Interviewer: This site seems to ask for two things at once. What is the chemical problem?

Designer: The target is a VOC family protein from Bacillaceae. Its site has a greasy floor, with Phe3, Val6, Ile8, Phe25 and Phe46, beside a rim of positive charge from Arg15, Arg18 and Lys22. A binder has to bury nonpolar surface on the first and offer acids to the second. The structures and the effects described here are all computed, judged by how well a structure prediction model rates each interface; nothing is measured.

Interviewer: These are the two starting chains.
Target: MTFHHVAIETNRMERAVRFYEKLGFKYESEIELLGEKIIFLQLNGFRLELVLVDKSLKLTSNKHIAFEVENLDAMLEKNPKFTLYDGPYSFENGWKSAFILGPSGEIIELLQTN
Starting minibinder: MSEAERNFEKLAAALKKRPGVQVERVERDGETILSVSARLDEDEPPLRVYFIFEEDGSIRVEPEQ

The predicted pose of the binder on its target:
């Protein structure tokens, strides 16, 4: 299964979830990472990552670039030159993530959901 | 047909099936945009988001409300 993954920040998680569910997205999972609640929704191969942020922050889309990986540990072992910005993390739902720095300083998320 | 156009049509078709969801195509240089709106409650204004399908096959979302 191939997913197109998009991260969206919101300061109104319940309204955001209700809105995307009205669009037909279905709840997939949720995690908490460093005090941030994250809810994942999916629709026909499209995955949304909703990140609850401080209400004082302005909402932005695509705060970081995200890629889905089949095996995160293998990806990091194969690429020891990656500069690890944050993680790796393992979550209770079996998902794993890591954040690396790109060559221009961009933050890149690597997410394993299998 | 580009990957962006295929992804646009796939998502648009799914969204158009939803009651109360309004779907609109918008184009800009190099970007195909799916403008999507719906009301959470009948007494509230519609919320709108944009799914932006870039030529390299990536997708961005710009929430409006």
């Amino acid at each position: 299964m191939t997913f197109h993954h998009v991260a969206i920040e919101t300061n109104r998680m319940e309204r955001a979830v209700r809105f995307y569910e009205k669009l037909g997205f279905k709840y997939e999972s949720e995690i908490e990472l460093l005090g941030e609640k994250i809810i994942f929704l999916q629709l026909n191969g499209f995955r949304l990552e909703l990140v609850l942020v401080d209400k004082s922050l302005k909402l932005t889309s695509n705060k970081h670039i995200a890629f889905e990986v089949e095996n995160l540990d293998a990806m990091l072992e194969k690429n020891p030159k990656f500069t690890l910005y944050d993680g790796p993390y393992s979550f209770e739902n079996g998902w794993k993530s890591a954040f690396i720095l790109g060559p221009s300083g961009e933050i890149i998320e690597l997410l394993q959901t299998n | 047909m580009s990957e962006a156009e295929r992804n646009f049509e796939k998502l648009a078709a799914a969204l158009k099936k939803r009651p109360g969801v309004q779907v609109e195509r918008v184009e800009r240089d190099g970007e195909t945009i799916l403008s999507v709106s719906a009301r959470l409650d009948e007494d509230e204004p519609p919320l709108r988001v944009y799914f932006i399908f870039e030529e390299d096959g990536s997708i961005r979302v710009e929430p409006e409300q």

Interviewer: The first candidate carries R18M and L40W, both in binder loops. Arg18 hydrogen-bonds to the backbone of the target's Glu21 and Lys22, and Leu40 packs on its Arg15, Arg18 and Phe19. Is this variant predicted to bind worse than the starting design?

Designer: Yes, it is predicted to be worse, so the start stands. The model finds no dependable placement, so there are no new contacts to read. One inference is that Trp is too bulky for Leu40's spot, but the swaps came together and the blame can't be divided.

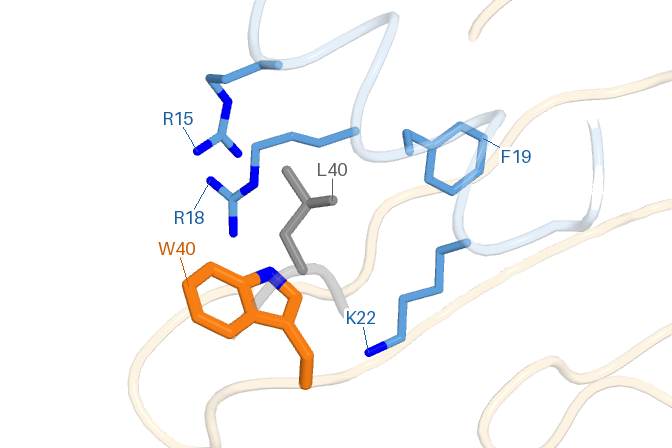
L40W laid onto the earlier design's pose, with the old side chain in gray, the new one in orange and the target's Arg15, Arg18, Phe19 and Lys22 in blue. Only one of the repeated predictions is pictured each time, with dashes for its possible hydrogen bonds; the text follows the consensus of the predictions, so the two can differ.

Interviewer: Next come L15R, V21F and V49F. Leu15 on helix 1 and Val21 in a loop both pack on the target's Leu23, while Val49 on strand 3 packs on its Phe19 and Tyr20. Is this candidate predicted to be better, worse or the same as the best design so far?

Designer: Worse, by prediction, and it is dropped. Again no trustworthy pose emerges. L15R would set a charge against greasy Leu23, a plausible cost, though the three swaps can't be separated.

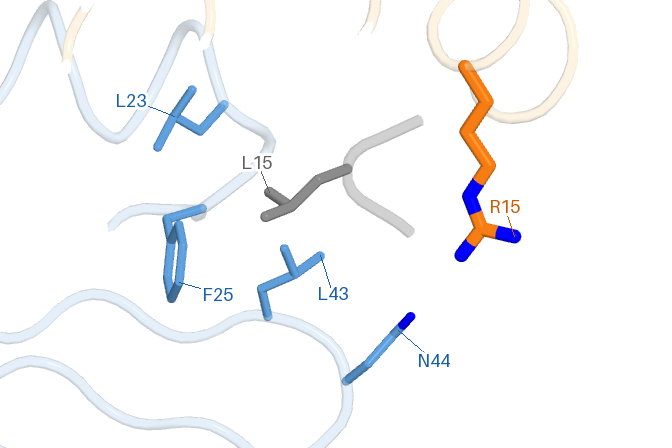
L15R laid onto the earlier design's pose, near the target's Leu23, Phe25, Leu43 and Asn44.

Interviewer: Then V36R and V61L. Val36 on strand 2 packs on the target's Leu23, and Val61 on strand 4 packs on Val6 and Ile8. Is predicted binding impaired?

Designer: Yes, impaired, so the start is kept. The new contacts can't be read with confidence. V36R also trades a nonpolar side chain for a charged one beside Leu23, which may hurt, but V61L is an equal suspect.

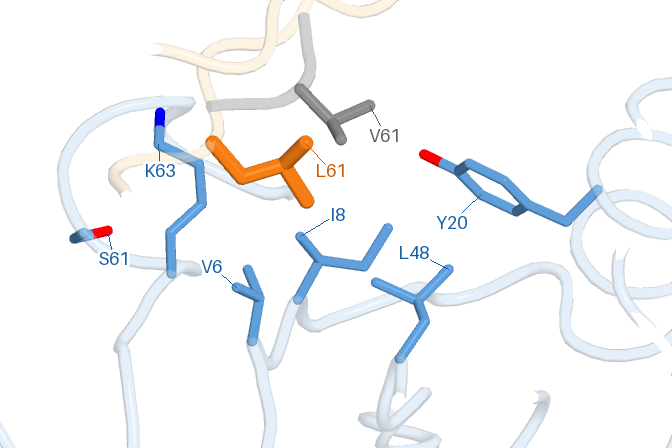
V61L beside the target's Val6, Ile8 and Leu48.

Interviewer: The fourth candidate has R48I on strand 3 and R60F on strand 4. Arg48 has no steady contact, and Arg60 only grazes the target's Val6 and Asn62. Do these swaps make the binder stick better, as far as the model can tell?

Designer: No, predicted binding stays roughly where it was, and the swaps aren't carried forward. Phe60 now packs on the target's Lys63 and Glu106, and Leu11 gains Phe25 and Leu43. Against that, the binder's Asn7 loses its hydrogen bond to His4, and Lys10 loses its own to the backbone of Asn44. Those gains and losses may roughly cancel.

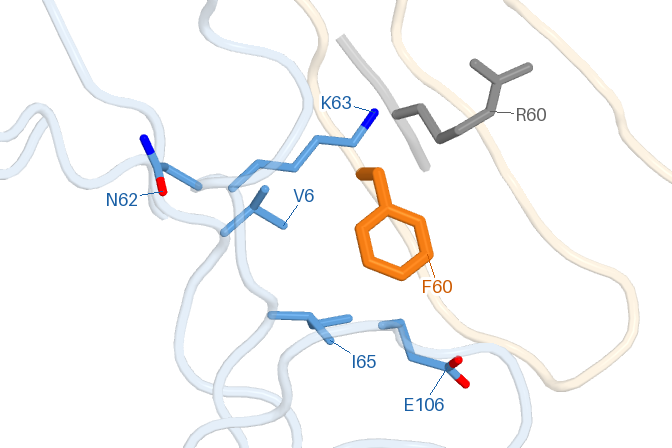
R60F near the target's Val6, Asn62, Lys63 and Glu106.

Interviewer: Now R18L with P63I. Arg18 has the backbone hydrogen bonds already described, and Pro63 on strand 4 makes only slight contact with the target's Ser61. Is this variant expected to bind worse than the best design so far?

Designer: Yes, it is expected to be worse, and the start remains. No new contacts can be trusted. A purely nonpolar side chain may suit the polar surroundings of Glu21 and Lys22 poorly, though P63I could share the blame.

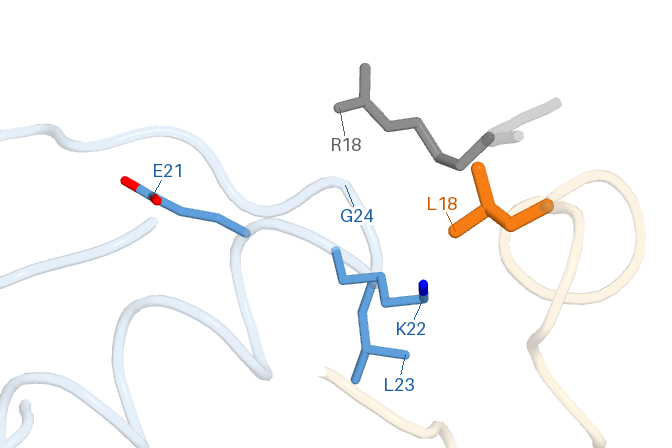
R18L beside the target's Glu21, Lys22, Leu23 and Gly24.

Interviewer: A38G and P63A come next. Ala38 on strand 2 lightly touches the target's Phe19, Lys22 and Leu23, and Pro63 sits near Ser61. Better, worse or the same, by prediction?

Designer: Worse, so neither is kept. The modelled pose is too uncertain to show why. Both swaps trim nonpolar surface, and glycine can also loosen a strand, but neither effect is isolated.

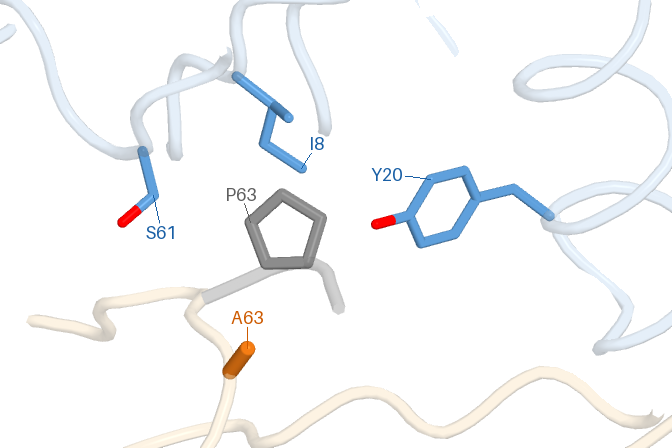
P63A laid onto the earlier design's pose, near the target's Ile8, Tyr20 and Ser61.

Interviewer: Next, K10R and V36A. Lys10 on helix 1 hydrogen-bonds to the backbone of the target's Asn44 and packs on Asn44 and Phe46. Val36 packs on Leu23. Is predicted binding impaired?

Designer: Not at all; it is predicted to be enhanced, and both swaps are carried forward. Arg10 keeps the bond to the backbone of Asn44 and adds one to the target's His4, while Ala36 still packs on Leu23. Arginine's larger polar group may help, though the pair shares the credit.

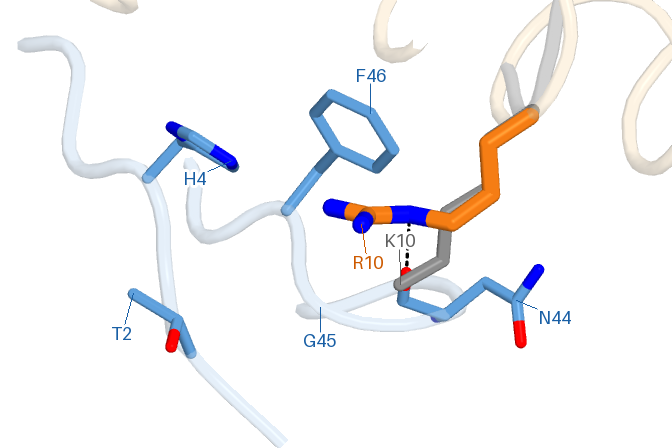
K10R beside the target's His4, Asn44, Gly45 and Phe46.

Interviewer: V49I stands alone. Val49 on strand 3 packs on the target's Phe19 and Tyr20. Does the swap make the binder stick better, in the model's view?

Designer: No, it makes predicted binding worse, and Val49 stays. The new contacts are unclear. With only one swap, the loss belongs to it, and the likely reason is size: there may be no room for an extra carbon.

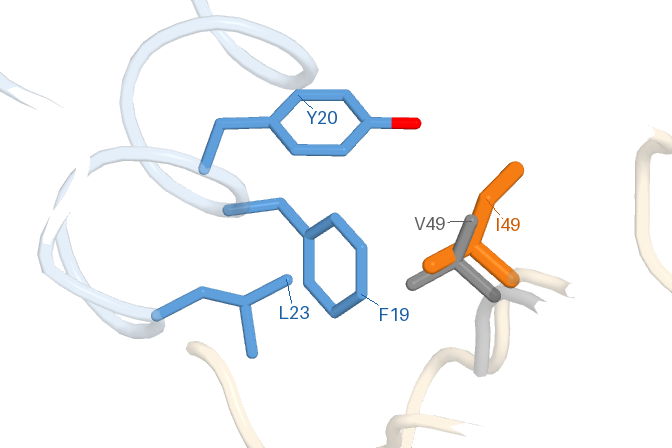
V49I beside the target's Phe19, Tyr20 and Leu23.

Interviewer: Another single swap, A13S, is on helix 1, where Ala13 has no steady contact with the target. Is the variant predicted to be worse than the best design so far?

Designer: No, it is predicted to be better, and Ser13 is carried forward. It makes no steady contact either, so the contacts don't explain the gain.

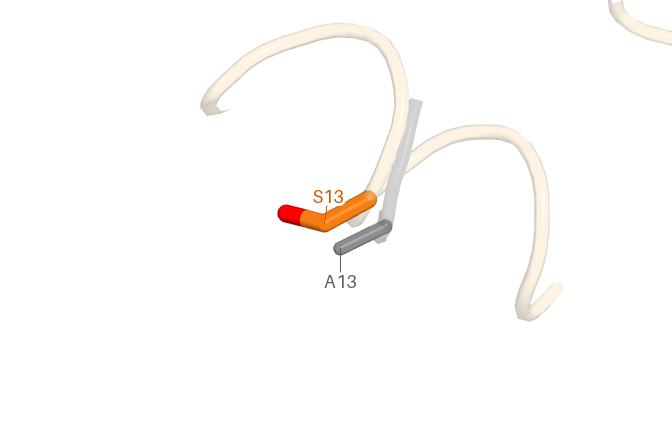
A13S on helix 1, with no target residue close enough to be drawn.

Interviewer: Then A38F by itself. Ala38 on strand 2 only brushes the target's Phe19, Lys22 and Leu23. Better, worse or the same, by prediction?

Designer: Far worse, so Ala38 stays. The model no longer settles on a pose it trusts. Phe is much larger than Ala, and the likeliest reading is that it doesn't fit in this space.

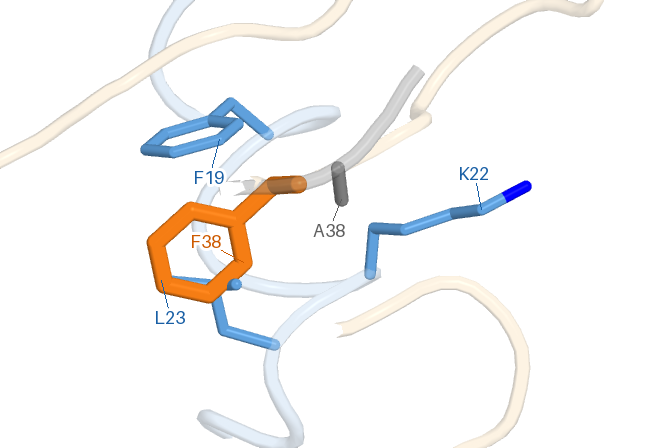
A38F laid onto the earlier design's pose, near the target's Phe19, Lys22 and Leu23.

Interviewer: Three swaps follow: R10E, L40F and E44D. Arg10 now hydrogen-bonds to the backbone of the target's Thr2, Asn44 and Gly45 and packs on Phe46. Leu40 packs on Arg15, Arg18 and Phe19, and Glu44, in a loop, forms a salt bridge with Arg15. Is predicted binding impaired?

Designer: Yes, impaired, and none is kept. Glu10 holds only Phe46. Phe40 keeps Leu40's contacts, and its backbone gains a hydrogen bond to the target's Lys22. Asp44 has no steady contact, perhaps because its side chain is shorter, and the binder's Asp41 also loses its salt bridge with Arg18. The trio can't be untangled.

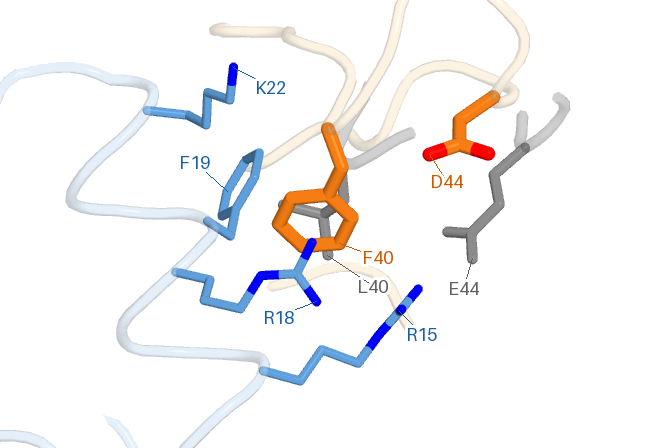
L40F and E44D beside the target's Arg15, Arg18, Phe19 and Lys22.

Interviewer: Next are L15P, R18Q and I59M. Leu15 packs on the target's Leu23. Arg18 bonds to the backbone of Glu21 and Lys22 but lies close to Lys26, another positive charge. Ile59 on strand 4 packs on His4 and Phe46. Do these make the binder stick better, by prediction?

Designer: Yes, they improve predicted binding by a large margin, and all three are carried forward. Pro15 loses its steady contact, and Gln18 only grazes Lys22, while Met59 packs on Val6 and Phe46. Elsewhere, the binder's Glu3 and Asn7 now pack on the target's Phe3. Removing a like charge near Lys26 may help, but no single swap can claim the gain.

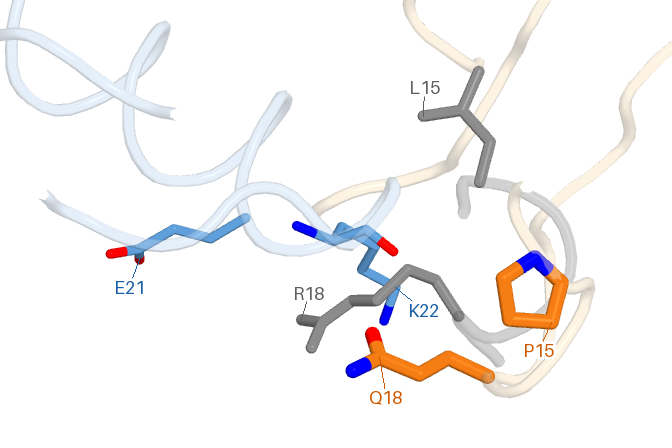
R18Q and L15P, with the old binder laid onto the new pose, near the target's Glu21 and Lys22.

Interviewer: L11W and S37W come together. Leu11 on helix 1 packs on the target's Phe25 and Phe46; Ser37 on strand 2 has no steady contact. Is the variant predicted to bind worse than the best design so far?

Designer: Yes, far worse, and it is set aside. No pose is reliable enough to give new contacts. Trp may be too large for Leu11's place between the two phenylalanines, though S37W could also contribute.

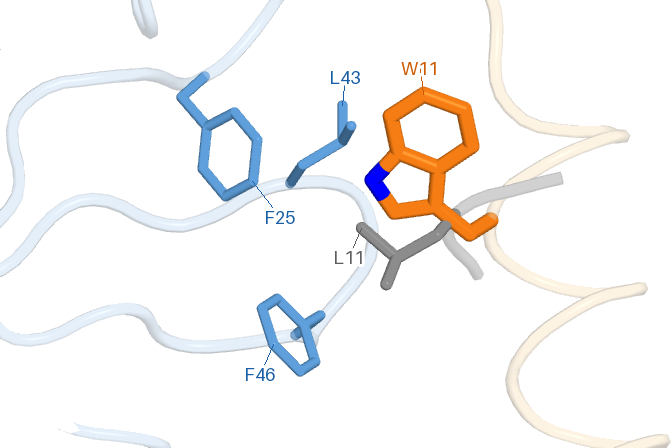
L11W laid onto the earlier design's pose, near the target's Phe25, Leu43 and Phe46.

Interviewer: Helix 1 again, with N7Q and L11A. Asn7 packs on the target's Phe3 and Phe46, and Leu11 on Phe25 and Phe46. Better, worse or the same, as modelled?

Designer: Far worse, so both original residues stay. The new contacts can't be read. L11A removes much of a nonpolar side chain that faces two aromatic rings, a likely cost, but N7Q isn't cleared.

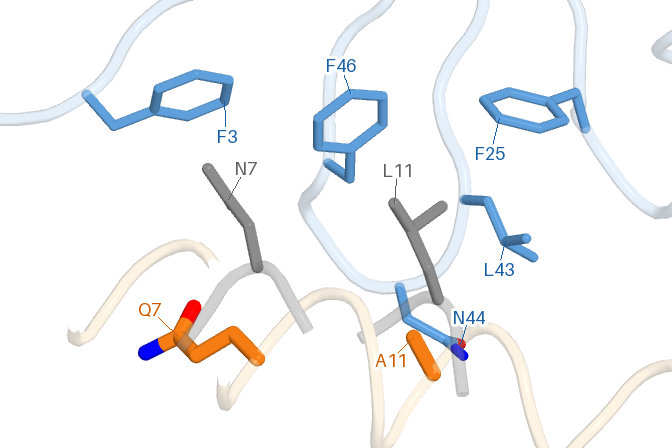
L11A and N7Q laid onto the earlier design's pose, near the target's Phe3, Phe25 and Phe46.

Interviewer: Now E3A, D41E and E54Y. Glu3 on helix 1 packs on the target's Phe3 and Phe67, Asp41 in a loop forms a salt bridge with Arg18, and Glu54 on strand 3 has no steady contact. Is predicted binding impaired?

Designer: Yes, impaired, and the trio is dropped. Ala3 loses its contacts, probably because it is too short, and the binder's Asn7 also leaves Phe3. Glu41 keeps the salt bridge, and Tyr54 still touches nothing steadily. The loss can't be pinned on one swap.

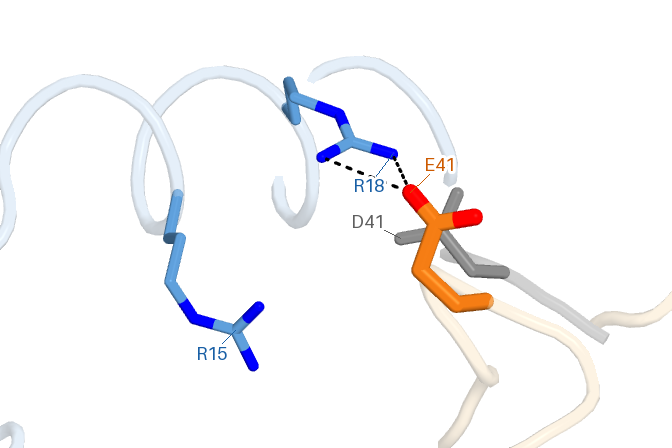
D41E beside the target's Arg15 and Arg18.

Interviewer: D41E returns, this time with Q22R on strand 1, where Gln22 has no steady contact. Asp41 still pairs with the target's Arg18. Does this candidate stick better, by prediction?

Designer: No, predicted binding stays about the same, so the swaps aren't carried forward. Glu41 keeps the salt bridge, as either acid can, and Arg22 finds no steady partner.

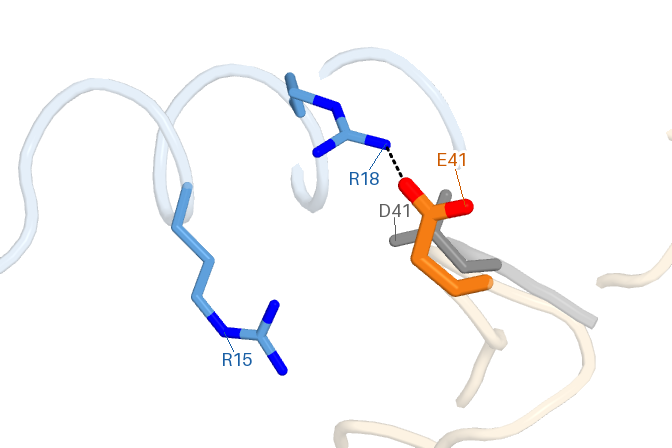
D41E in this second pairing, beside the target's Arg15 and Arg18.

Interviewer: A14Y and V38 in place of Ala38, written A38V, are next. Ala14 on helix 1 packs on the target's Leu43, and Ala38 on Phe19 and Lys22. Is this variant predicted to be worse than the best design so far?

Designer: Yes, far worse, and both alanines stay. The model gives no placement to rely on. Both swaps add bulk where a small residue sits against the target, so crowding is the natural inference, with the shares unknown.

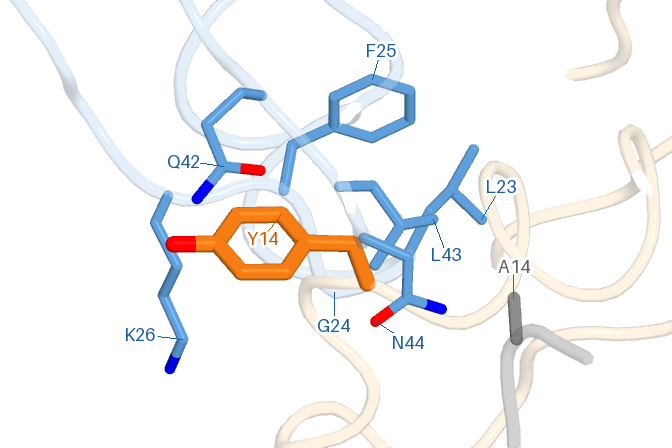
A14Y laid onto the earlier design's pose, near the target's Leu23, Phe25, Leu43 and Asn44.

Interviewer: Then L11M and V61A. Leu11 packs on the target's Phe25 and Phe46, and Val61 on Val6, Ile8 and Leu48. Better, worse or the same, by prediction?

Designer: Worse, so neither is kept. Met11 holds both phenylalanines and adds Leu43, but the smaller Ala61 loses Leu48. The binder's Glu3 and Asn7 also lose the target's Phe3. Less nonpolar surface at 61 may matter, though the pair isn't separated.

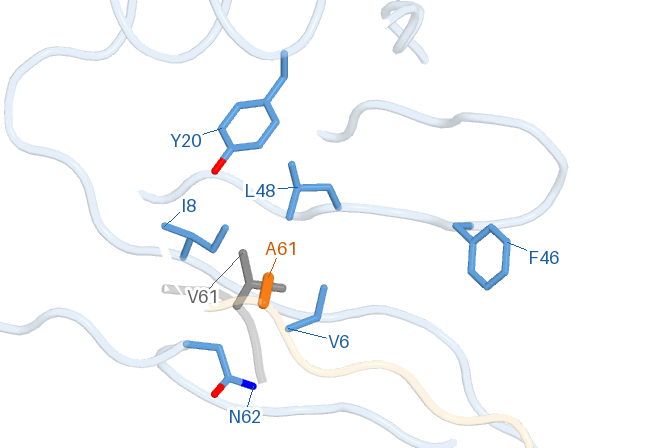
V61A beside the target's Val6, Ile8, Phe46 and Leu48.

Interviewer: And E3Y with R10N, both on helix 1? Glu3 packs on the target's Phe3 and Phe67. Arg10 packs on Asn44, Gly45 and Phe46, with hydrogen bonds to Asn44 from both its side chain and its backbone. Is predicted binding impaired?

Designer: Not at all; it is predicted to be enhanced, and both swaps are carried forward. Tyr3 packs on Phe3, Ile65 and Phe67, where an aromatic ring plausibly suits greasy neighbours better than an acid. Asn10 keeps both hydrogen bonds to Asn44 but gives up Gly45 and Phe46. The credit is shared.

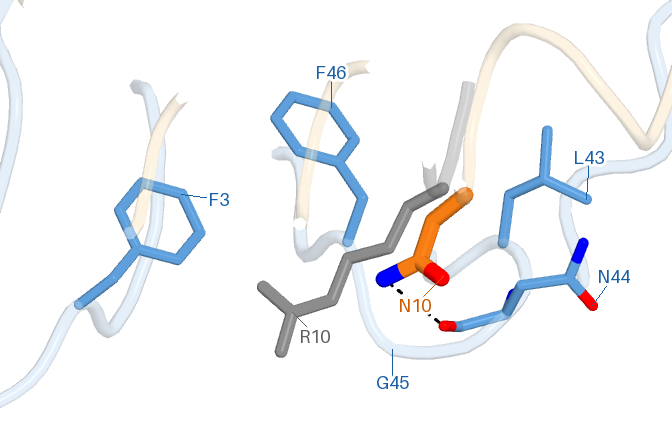
R10N beside the target's Phe3, Asn44, Gly45 and Phe46.

Interviewer: Which design finishes on top?

Designer: The one with E3Y and R10N, built on the earlier gains. It is predicted to bind far better than the start, though whether it really binds is unknown.
Final minibinder: MSYAERNFENLASAPKKQPGVQVERVERDGETILSASARLDEDEPPLRVYFIFEEDGSMRVEPEQ

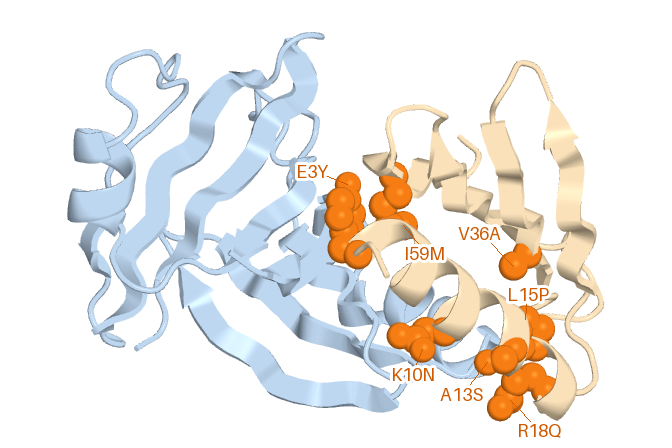
The whole final complex, with the target in pale blue, the binder in pale orange and the side chains that differ from the start as orange spheres.

Interviewer: So what does this target want from a binder?

Designer: The predictions favor a nonpolar core with a polar edge. On helix 1, that means an aromatic at 3 for the target's Phe3, Ile65 and Phe67, and Leu at 11 for Phe25 and Phe46; Trp, Ala and Met there all came in losing pairs. Asn10 holds Asn44 by hydrogen bonds, and Arg served there too, while Glu appeared only in a losing trio. On strand 4, Met59 and Val61 cover Val6, with Val61 also reaching Ile8.

Size matters most where the binder sits close. Val49 should stay Val, since Ile alone is predicted to be worse. Ala38 should stay small, since Phe alone is far worse, and Gly and Val both appeared in losing pairs. Ala14 probably belongs with them, on thinner evidence.

At the charged rim, the predictions favor acids: Glu44 for the target's Arg15, and Asp or Glu at 41 for Arg18. Leu40 packs between them. At 18, polar Gln came with a large gain, while Met and Leu came with losses, always in company.

What to avoid is bulk at 38 and 49, and probably charge facing Leu23, where L15R and V36R both sat in losing groups. Ser13 is a caution: it helped by prediction, and no contact says why.